Antibody Fv variants against a cadherin domain of human Protocadherin-16

The binder, an antibody Fv, covered a stretch of beta strands and adjoining loops on a cadherin domain of human Protocadherin-16, a surface that mixes hydrophobic side chains with acidic and basic ones. All structures and binding effects described here were predicted by computation, and none was measured.

Target sequence: QAGSLDLQIDEEQPAGTLIGDISAGLPAGTAAPLMYFISAQEGSGVGTDLAIDEHSGVVRTARVLDREQRDRYRFTAVTPDGATVEVTVRVADINDHAPAF

Starting Fv: VH: QVQLVQSGAEVKKPGASVKVSCKASGYLLTNYAIHWVRQAPGQGLEWMGYIDPGEGKTKYNEKFKGKATMTSDTSASTAYMELSSLRSDDTAVYYCARFQHISSNLKVYWGQGTTVTVSS VL: DIVMTQSPSTLSASVGDRVTITCKASQSIYSYLAWYQQKPGKAPKLLISDASTLKSGVPSRFSGSGSGTEFTLTISSLQPDDFATYFCQQLLSDSSTFGQGTKLEIK

Folding the sequences together gives this model.
């Protein structure tokens, strides 16, 4: 079972800002897993720039993000029963919030 | 440079209460849960529970429900654990800890421990 | 709750001995087990994560193995600094539980 999840966060948000929930990348009706096993490439910034609660699946900023330094983060979340979610967190320029209304 | 610094040792009489603090630095307290672990003299480590200030969530080991109350003050970057109705068998070292597991890399940060002695 | 059971409770050994400490989980925890060393008056020190991954700065005489429900910590040739208490910890659930500990004493 493989899913993907694309999340977005504006740059320059305070540390602790909610980005999303890994469970959104699981098939509908999937029971909440006990844990997500997070895998990311060394040097990707995931372990330093993002705060991922491996039990709840909640993803937040761990520091103020700077799009010019890094415009995206990628990681894989694996459940104990072997389901996978490929997560991309894209950092948007604060001026990319053009109104759609 | 994540660091957890706990309040100092306490000596209490039976029936009193004590509030142990755990000040976090090097990260934002709301990003990770703080766990509390007890170690009675000569005994093993006993998980007491956690507080997750970011999710507004606490979870207690059933053994410590009604005995321990875990709170936090995010503006002070501090977690607290209060023990009520102290008895002599509450004498122990109490640790706060943060556990973080990413990419098969466990990062563990322990407070230095707070000795609580309950004696009449 | 996942119960972790360590054996033995106490182990007497001499410098140079090979020792093995066992930890059993009440249900599969896959490889989500850590090993700690603790000396009197100090917080636990992490030795091994994910059952077998040696933490940086930990001597190579320490090794871990196992998965599922049975795990071992091995010290291949005991040194004087290794006499301490050792704990396992499961990291699968958010109710993080520990084994009761193994005190490694000089014979």
């Amino acid at each position: 079972q493989a899913g993907s999840l694309d999340l977005q966060i504006d740059e320059e948000q305070p540390a602790g800002t909610l980005i999303g929930d890994i469970s959104a990348g699981l098939p509908a009706g999937t029971a909440a897993p006990l844990m997500y096993f997070i895998s990311a490439q060394e040097g990707s910034g995931v372990g330093t720039d993002l705060a991922i609660d491996e039990h709840s699946g909640v993803v937040r900023t761990a520091r103020v993000l700077d799009r010019e330094q890094r415009d995206r983060y990628r990681f894989t979340a694996v459940t104990p029963d072997g389901a996978t979610v490929e997560v991309t967190v894209r950092v948007a320029d604060i001026n990319d919030h053009a109104p759609a209304f | 440079q994540v660091q957890l610094v706990q309040s100092g040792a306490e000596v209490k009489k039976p029936g009193a209460s004590v509030k142990v603090s755990c000040k976090a630095s090097g990260y934002l307290l709301t990003n990770y849960a703080i766990h509390w672990v007890r170690q009675a003299p000569g005994q093993g480590l006993e998980w007491m529970g956690y507080i997750d200030p970011g999710e507004g969530k606490t979870k207690y080991n059933e053994k410590f429900k009604g005995k321990a109350t875990m709170t936090s003050d995010t503006s002070a970057s501090t977690a607290y654990m209060e023990l009520s109705s102290l008895r002599s068998d509450d004498t122990a070292v109490y640790y706060c800890a943060r556990f973080q597991h990413i990419s098969s890399n466990l990062k563990v940060y322990w407070g230095q421990g707070t000795t609580v002695t309950v004696s009449s | 709750d996942i119960v972790m059971t360590q054996s033995p409770s106490t182990l007497s050994a001499s410098v140079g001995d090979r020792v093995t400490i066992t930890c059993k989980a009440s249900q599969s925890i896959y490889s989500y087990l850590a090993w700690y060393q603790q000396k009197p008056g100090k917080a636990p020190k992490l030795l091994i994560s994910d059952a077998s991954t040696l933490k940086s700065g930990v001597p190579s005489r320490f090794s871990g193995s196992g998965s599922g429900t049975e795990f071992t910590l091995t010290i291949s040739s005991l040194q004087p600094d290794d006499f301490a208490t050792y704990f396992c910890q499961q990291l699968l659930s958010d109710s993080s539980t520990f084994g009761q500990g193994t005190k490694l004493e000089i014979k």

HC and LC mark the binder's heavy and light chains. Numbering runs sequentially along each chain and follows no antibody scheme. Each design was built on and compared with the running best, initially the starting Fv.

The first design carried HC G54E in CDR-H2, where the glycine backbone had accepted a hydrogen bond from target Arg60. It was expected to be a weaker binder. No reliable pose emerged. Although glutamate could in principle pair with arginine, HC Asp52 and Glu55 already lay close to target Asp53, so another acid may have added to the repulsion.

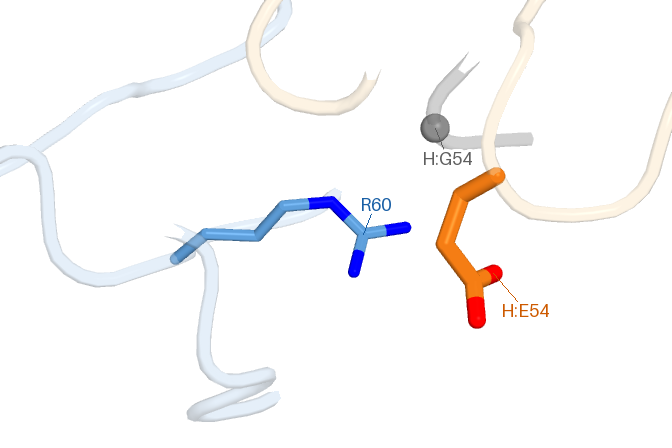
HC G54E beside target Arg60, with the old side chain in gray, the new one in orange and the target in blue. These views use one predicted model apiece and draw its polar contacts as dashes; the text counts only contacts that most of the models share.

LC D94F replaced a CDR-L3 aspartate that rested against target His55 and shared a backbone hydrogen bond with it. The prediction was for a weaker binder, and the complex could not be modelled with confidence. A bulky nonpolar ring may be a poor substitute for a carboxylate beside this histidine.

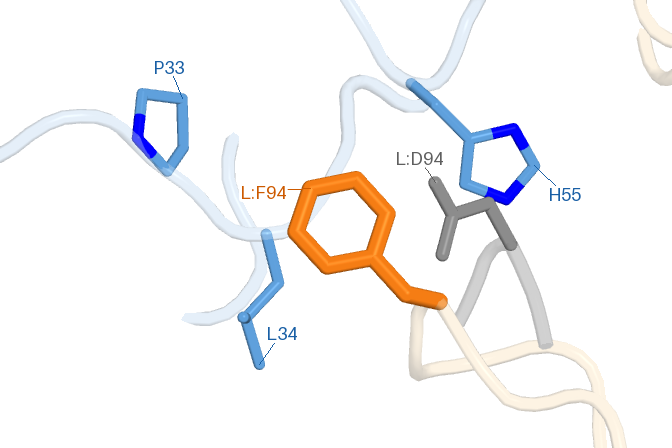
LC D94F with target Pro33, Leu34 and His55.

LC D94I exchanged the same aspartate, the partner of target His55, for a branched aliphatic residue. This design was also expected to be a weaker binder, and its placement was uncertain. With hydrophobic residues of different shapes faring alike, the loss of polarity or charge seemed a likelier cause than size alone.

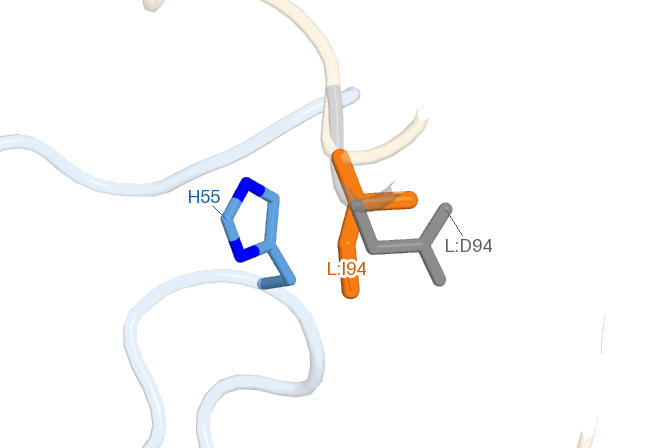
LC D94I with target His55.

In CDR-H1, HC Y32I removed a ring that lay against target Ala51. Predicted binding was about the same, and the mutation was not kept. The isoleucine had no lasting contact with the target, but HC Asn31 now reached target Arg60, LC Tyr30 formed a hydrogen bond to target Asp81, and LC Tyr32 met target Pro80. These gains may have offset a modest loss.

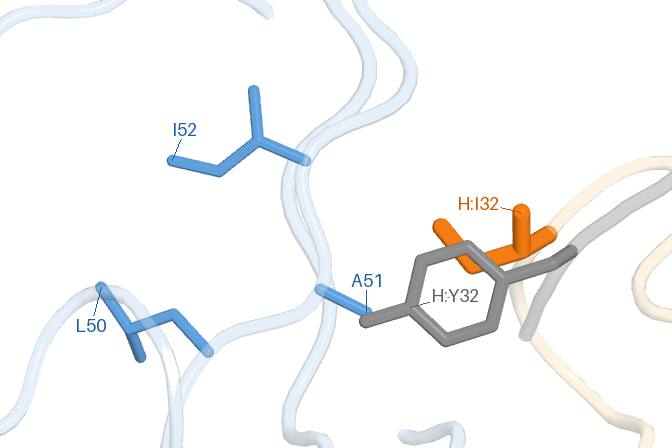
HC Y32I with target Leu50, Ala51 and Ile52.

Another design paired HC Y32V with HC G54A, changing the tyrosine on target Ala51 and the glycine hydrogen-bonded to target Arg60. It was expected to be neither a stronger nor a weaker binder, so the starting Fv remained the running best. The valine did not engage the target steadily, while the alanine leaned on Arg60 in place of the hydrogen bond. The HC Tyr32 ring again looked dispensable, and a small neutral side chain seemed acceptable at HC position 54.

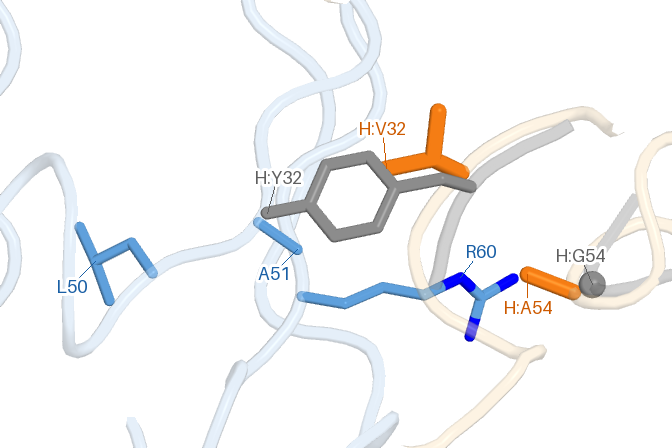
HC Y32V and HC G54A with target Leu50, Ala51 and Arg60.

HC L28I altered the branching of a CDR-H1 side chain that touched target Ala15. Expected binding hardly moved, and leucine stayed. Isoleucine made the same contact, suggesting that either aliphatic shape suits this target loop. Elsewhere, the backbone hydrogen bond between LC Leu92 and target His55 disappeared at no evident cost.

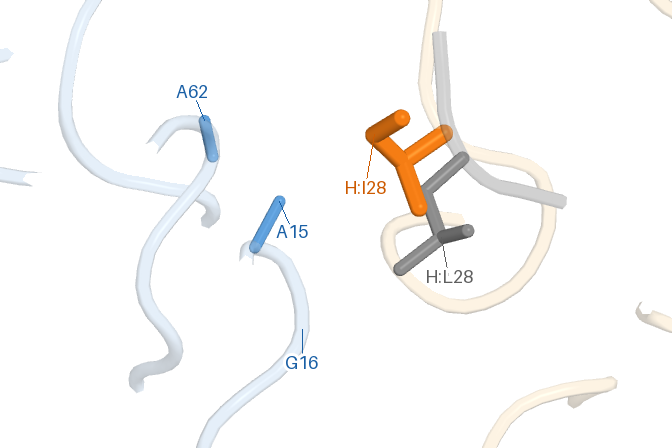
HC L28I with target Ala15, Gly16 and Ala62.

HC H101A trimmed a CDR-H3 histidine that sat against target Glu54 and made a backbone hydrogen bond to it. The design was expected to bind about as well as the running best and was not carried forward. Alanine kept the hydrogen bond and gave up the packing, which implied that the ring contributed little. HC Asn31 also gained contact with target Ala62, while HC Tyr32 left target Ala51.

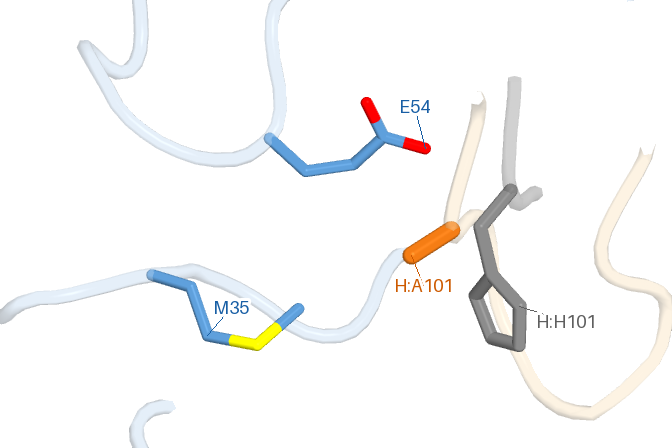
HC H101A with target Met35 and Glu54.

HC L28D and HC N31F came together in CDR-H1, replacing the leucine on target Ala15 and the asparagine on target Ala51. A weaker binder was predicted, with no dependable pose to inspect. A charge beside a nonpolar methyl group could be unfavorable, as could a large ring in limited space, but the effects could not be separated.

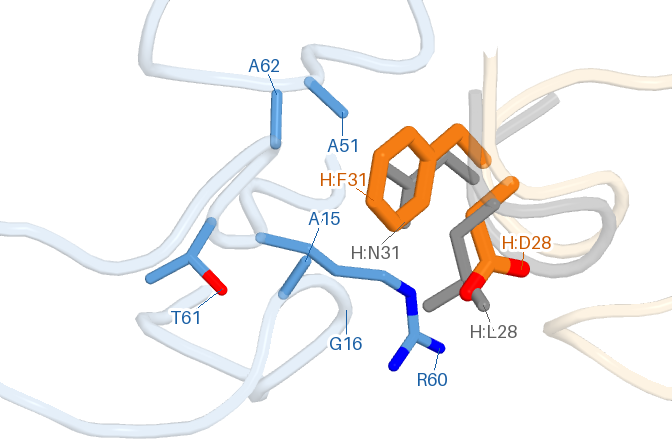
HC L28D and HC N31F with target Ala15, Ala51, Arg60 and Ala62.

The next design combined HC G54A with LC L92Y. The glycine had its backbone hydrogen bond to target Arg60, and the CDR-L3 leucine lay across target Leu34, Met35 and Phe37, with a backbone hydrogen bond to target His55. This design was expected to be a stronger binder and became the running best, carrying both mutations forward.

LC Tyr92 kept the contacts with target Leu34, Met35 and His55, and touched target Pro80 in place of Phe37. HC Ala54 only grazed target Arg60. Its neighbor HC Glu55 formed a salt bridge with that arginine, leaving the like charge of target Asp53 and losing a hydrogen bond to target Ser56. Aromatic rings often pack well on proline, and the new charge arrangement also looked favorable, so either mutation could have contributed.

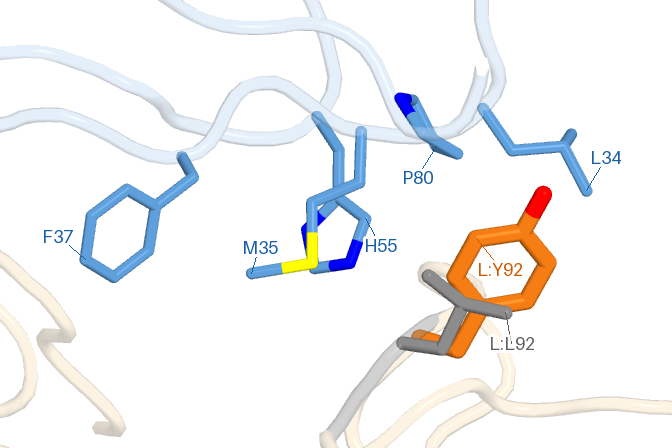
LC L92Y with target Leu34, Met35, Phe37, His55 and Pro80.

LC Y30R put a flexible, positively charged side chain in CDR-L1, where tyrosine had rested on target Pro80. On this background the result was expected to be a far weaker binder. The Fv could not be placed reliably, and the tyrosine's known contact did not by itself explain so large a drop.

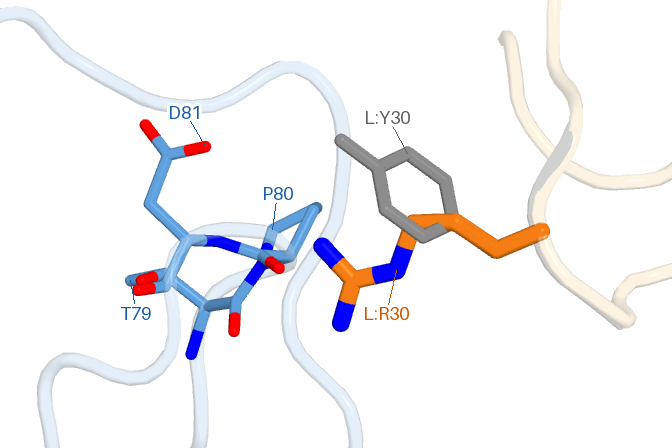
LC Y30R laid onto the earlier design's pose, with target Thr79, Pro80 and Asp81.

LC S93D changed a CDR-L3 serine that shared a backbone hydrogen bond with target His55. The prediction was for a much weaker binder, without a trustworthy pose. A backbone bond need not depend on the side chain, so the cause may have been the extra negative charge, next to LC Asp94 and in a loop facing the region of target Glu54.

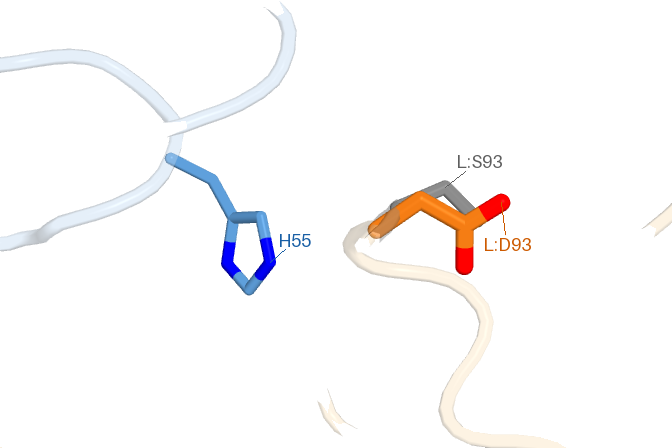
LC S93D with target His55.

HC N31L swapped the asparagine on target Ala51 for a nonpolar residue of similar size. Expected to be a stronger binder, this design took over as the running best. The leucine touched both Ala51 and Ala62 of the target, although the salt bridge from HC Glu55 to target Arg60 was lost. The alanine methyl groups probably offered a small hydrophobic patch that leucine covered better than an amide could.

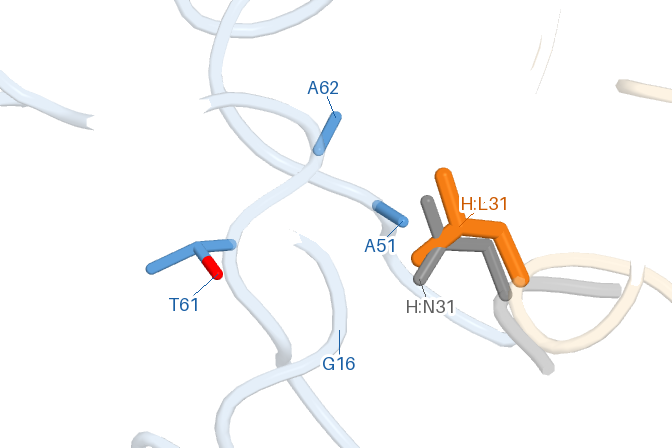
HC N31L with target Gly16, Ala51, Thr61 and Ala62.

LC S96R lengthened a CDR-L3 residue that had made no consistent contact with the target. A stronger binder was expected, and the mutation joined the running best. The arginine formed a salt bridge with target Glu54, while HC Tyr32 lost its contact with target Ala51. The likely benefit was that a long basic side chain could pair with an acid beyond the reach of serine.

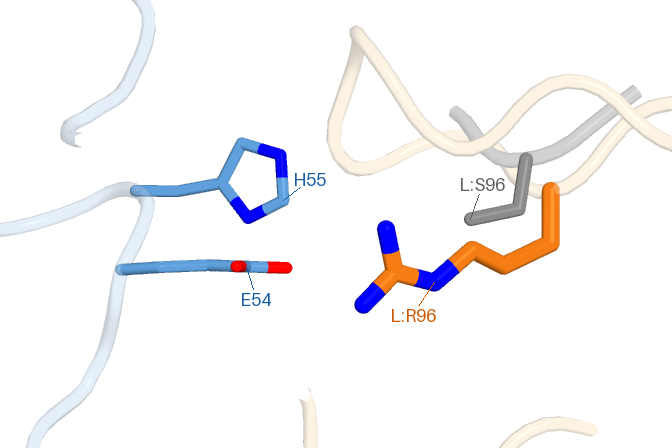
LC S96R with target Glu54 and His55.

LC S93T added a methyl group to a serine that by now only brushed target Leu34 and His55. Predicted binding was essentially unchanged, and serine was retained. Threonine touched the same residues just as lightly, consistent with a marginal position that tolerates neutral polar side chains.

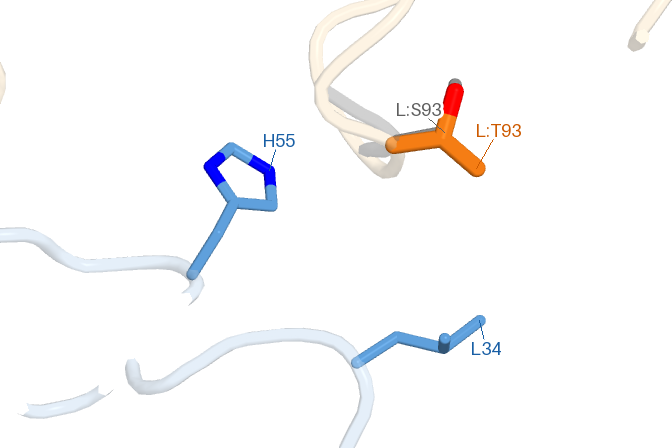
LC S93T with target Leu34 and His55.

HC L31F and LC Y32W enlarged the leucine on target Ala51 and Ala62 and the CDR-L1 tyrosine on target Met35 and Phe37. Together they were expected to give a far weaker binder. No clear binding pose was obtained, and either larger ring might have crowded its site. Both designs with phenylalanine at HC position 31 had fared poorly, but each included another mutation, so its role remained unproven.

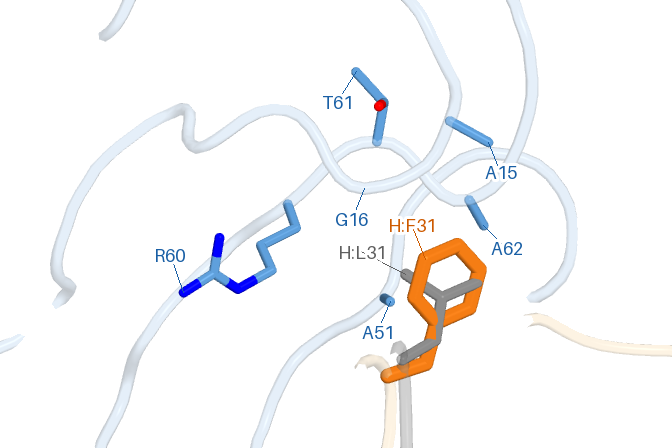
HC L31F with target Ala15, Ala51, Arg60 and Ala62.

LC Y32F removed only the hydroxyl from the tyrosine lying on target Met35 and Phe37. This design was expected to be a comparable binder and did not displace the running best. Phenylalanine preserved both contacts, and LC Arg96 gained a hydrogen bond to target His55. The ring therefore appeared sufficient for packing against this nonpolar patch.

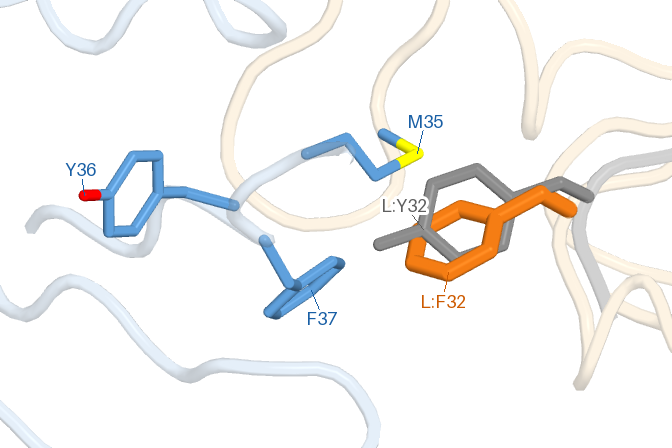
LC Y32F with target Met35, Tyr36 and Phe37.

LC Y30R was then made on the running best that included HC Leu31 and LC Arg96, in which LC Tyr30 still touched target Pro80. The design was expected to be a stronger binder and became the running best.

The arginine itself found no steady partner, but the Fv shifted on the target. HC Leu31 reached target Arg60, HC Tyr32 returned to target Ala51, and HC Tyr50 settled against target His55. In exchange, HC His101 lost its hydrogen bond and packing with target Glu54, and LC Tyr32 left target Met35. The predicted gain seemed to come from the new pose. The mutations acquired since the earlier Y30R design may have made that pose accessible, though the contacts did not establish why the outcome reversed.

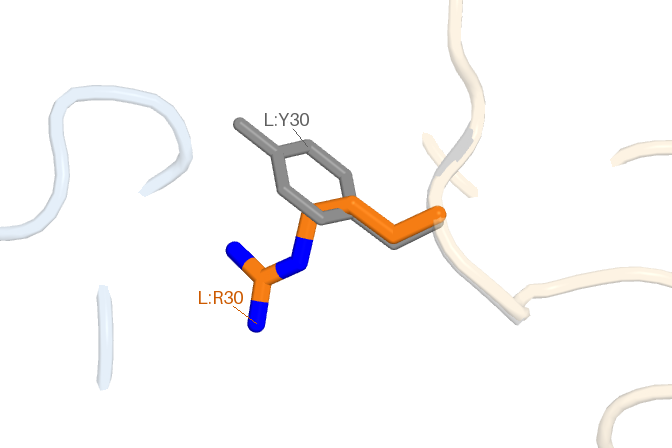
LC Y30R with the old binder laid onto the new pose and no target residue near enough to be drawn.

LC S93N and LC D94E changed adjacent CDR-L3 residues, a serine that skimmed target Met35 and an aspartate that lay against target Met35 and His55. Expected binding stayed about level, and neither mutation was kept. The asparagine remained at the fringe of target Met35, and the glutamate made only glancing contact with target Leu34, Met35 and His55. Preserving a neutral polar residue followed by an acid may have mattered more than their exact fit.

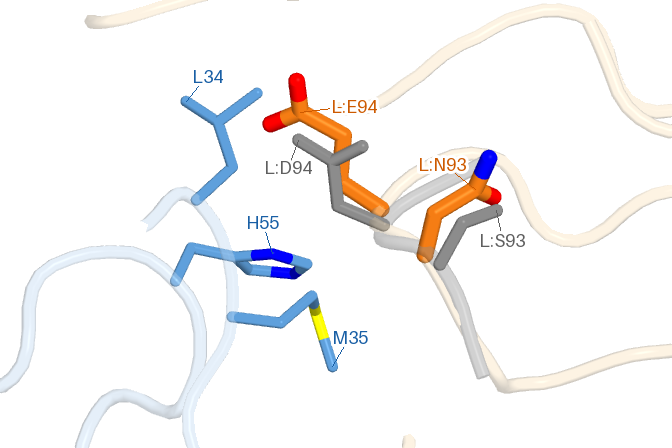
LC S93N and LC D94E with target Leu34, Met35 and His55.

The best design overall carried HC N31L and G54A with LC Y30R, L92Y and S96R. It was expected to be a far stronger binder than the starting Fv, and its interface was modelled with confidence.

Best design: VH: QVQLVQSGAEVKKPGASVKVSCKASGYLLTLYAIHWVRQAPGQGLEWMGYIDPAEGKTKYNEKFKGKATMTSDTSASTAYMELSSLRSDDTAVYYCARFQHISSNLKVYWGQGTTVTVSS VL: DIVMTQSPSTLSASVGDRVTITCKASQSIRSYLAWYQQKPGKAPKLLISDASTLKSGVPSRFSGSGSGTEFTLTISSLQPDDFATYFCQQLYSDSRTFGQGTKLEIK

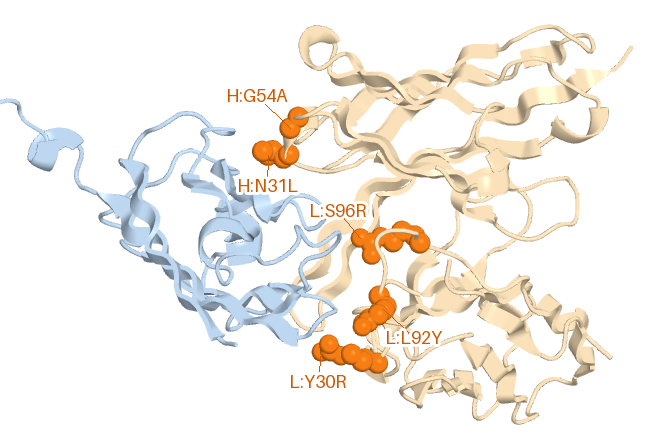
The whole final complex, with the target in pale blue, the binder in pale orange and the side chains that differ from the start as orange spheres.

Against this target, the predictions favored a medium-sized aliphatic residue at HC position 31, covering target Ala51 and Ala62, and a long basic residue at LC position 96, paired with target Glu54. Each was supported by a single mutation. Aromatic rings suited the surface around target Phe37 and Pro80, where tyrosine or phenylalanine served at LC position 32. LC Tyr92 lay on both of those target residues and hydrogen-bonded to the proline backbone, although its benefit was never separated from that of HC G54A.

CDR-H3 supplied much of the remaining modelled interface through residues that were never varied. HC Ile102 covered target Ile38, Ser39 and Val46, HC Ser103 hydrogen-bonded to the backbone of target Ile38 and Ala40, and HC Gln100 did so to the backbone of target Gly47. Elsewhere, the predictions accepted leucine or isoleucine at HC position 28, smaller residues in place of HC Tyr32 and His101, and a neutral polar residue at LC position 93, and they preferred an acid at LC position 94 beside target His55.

The predictions disfavored added acids at HC position 54 and LC position 93, hydrophobic residues at LC position 94 and, less certainly, bulkier side chains at HC position 31 or LC position 32. Arginine at LC position 30 was favored only on the background containing HC Leu31 and LC Arg96, so it is best treated as part of that combination.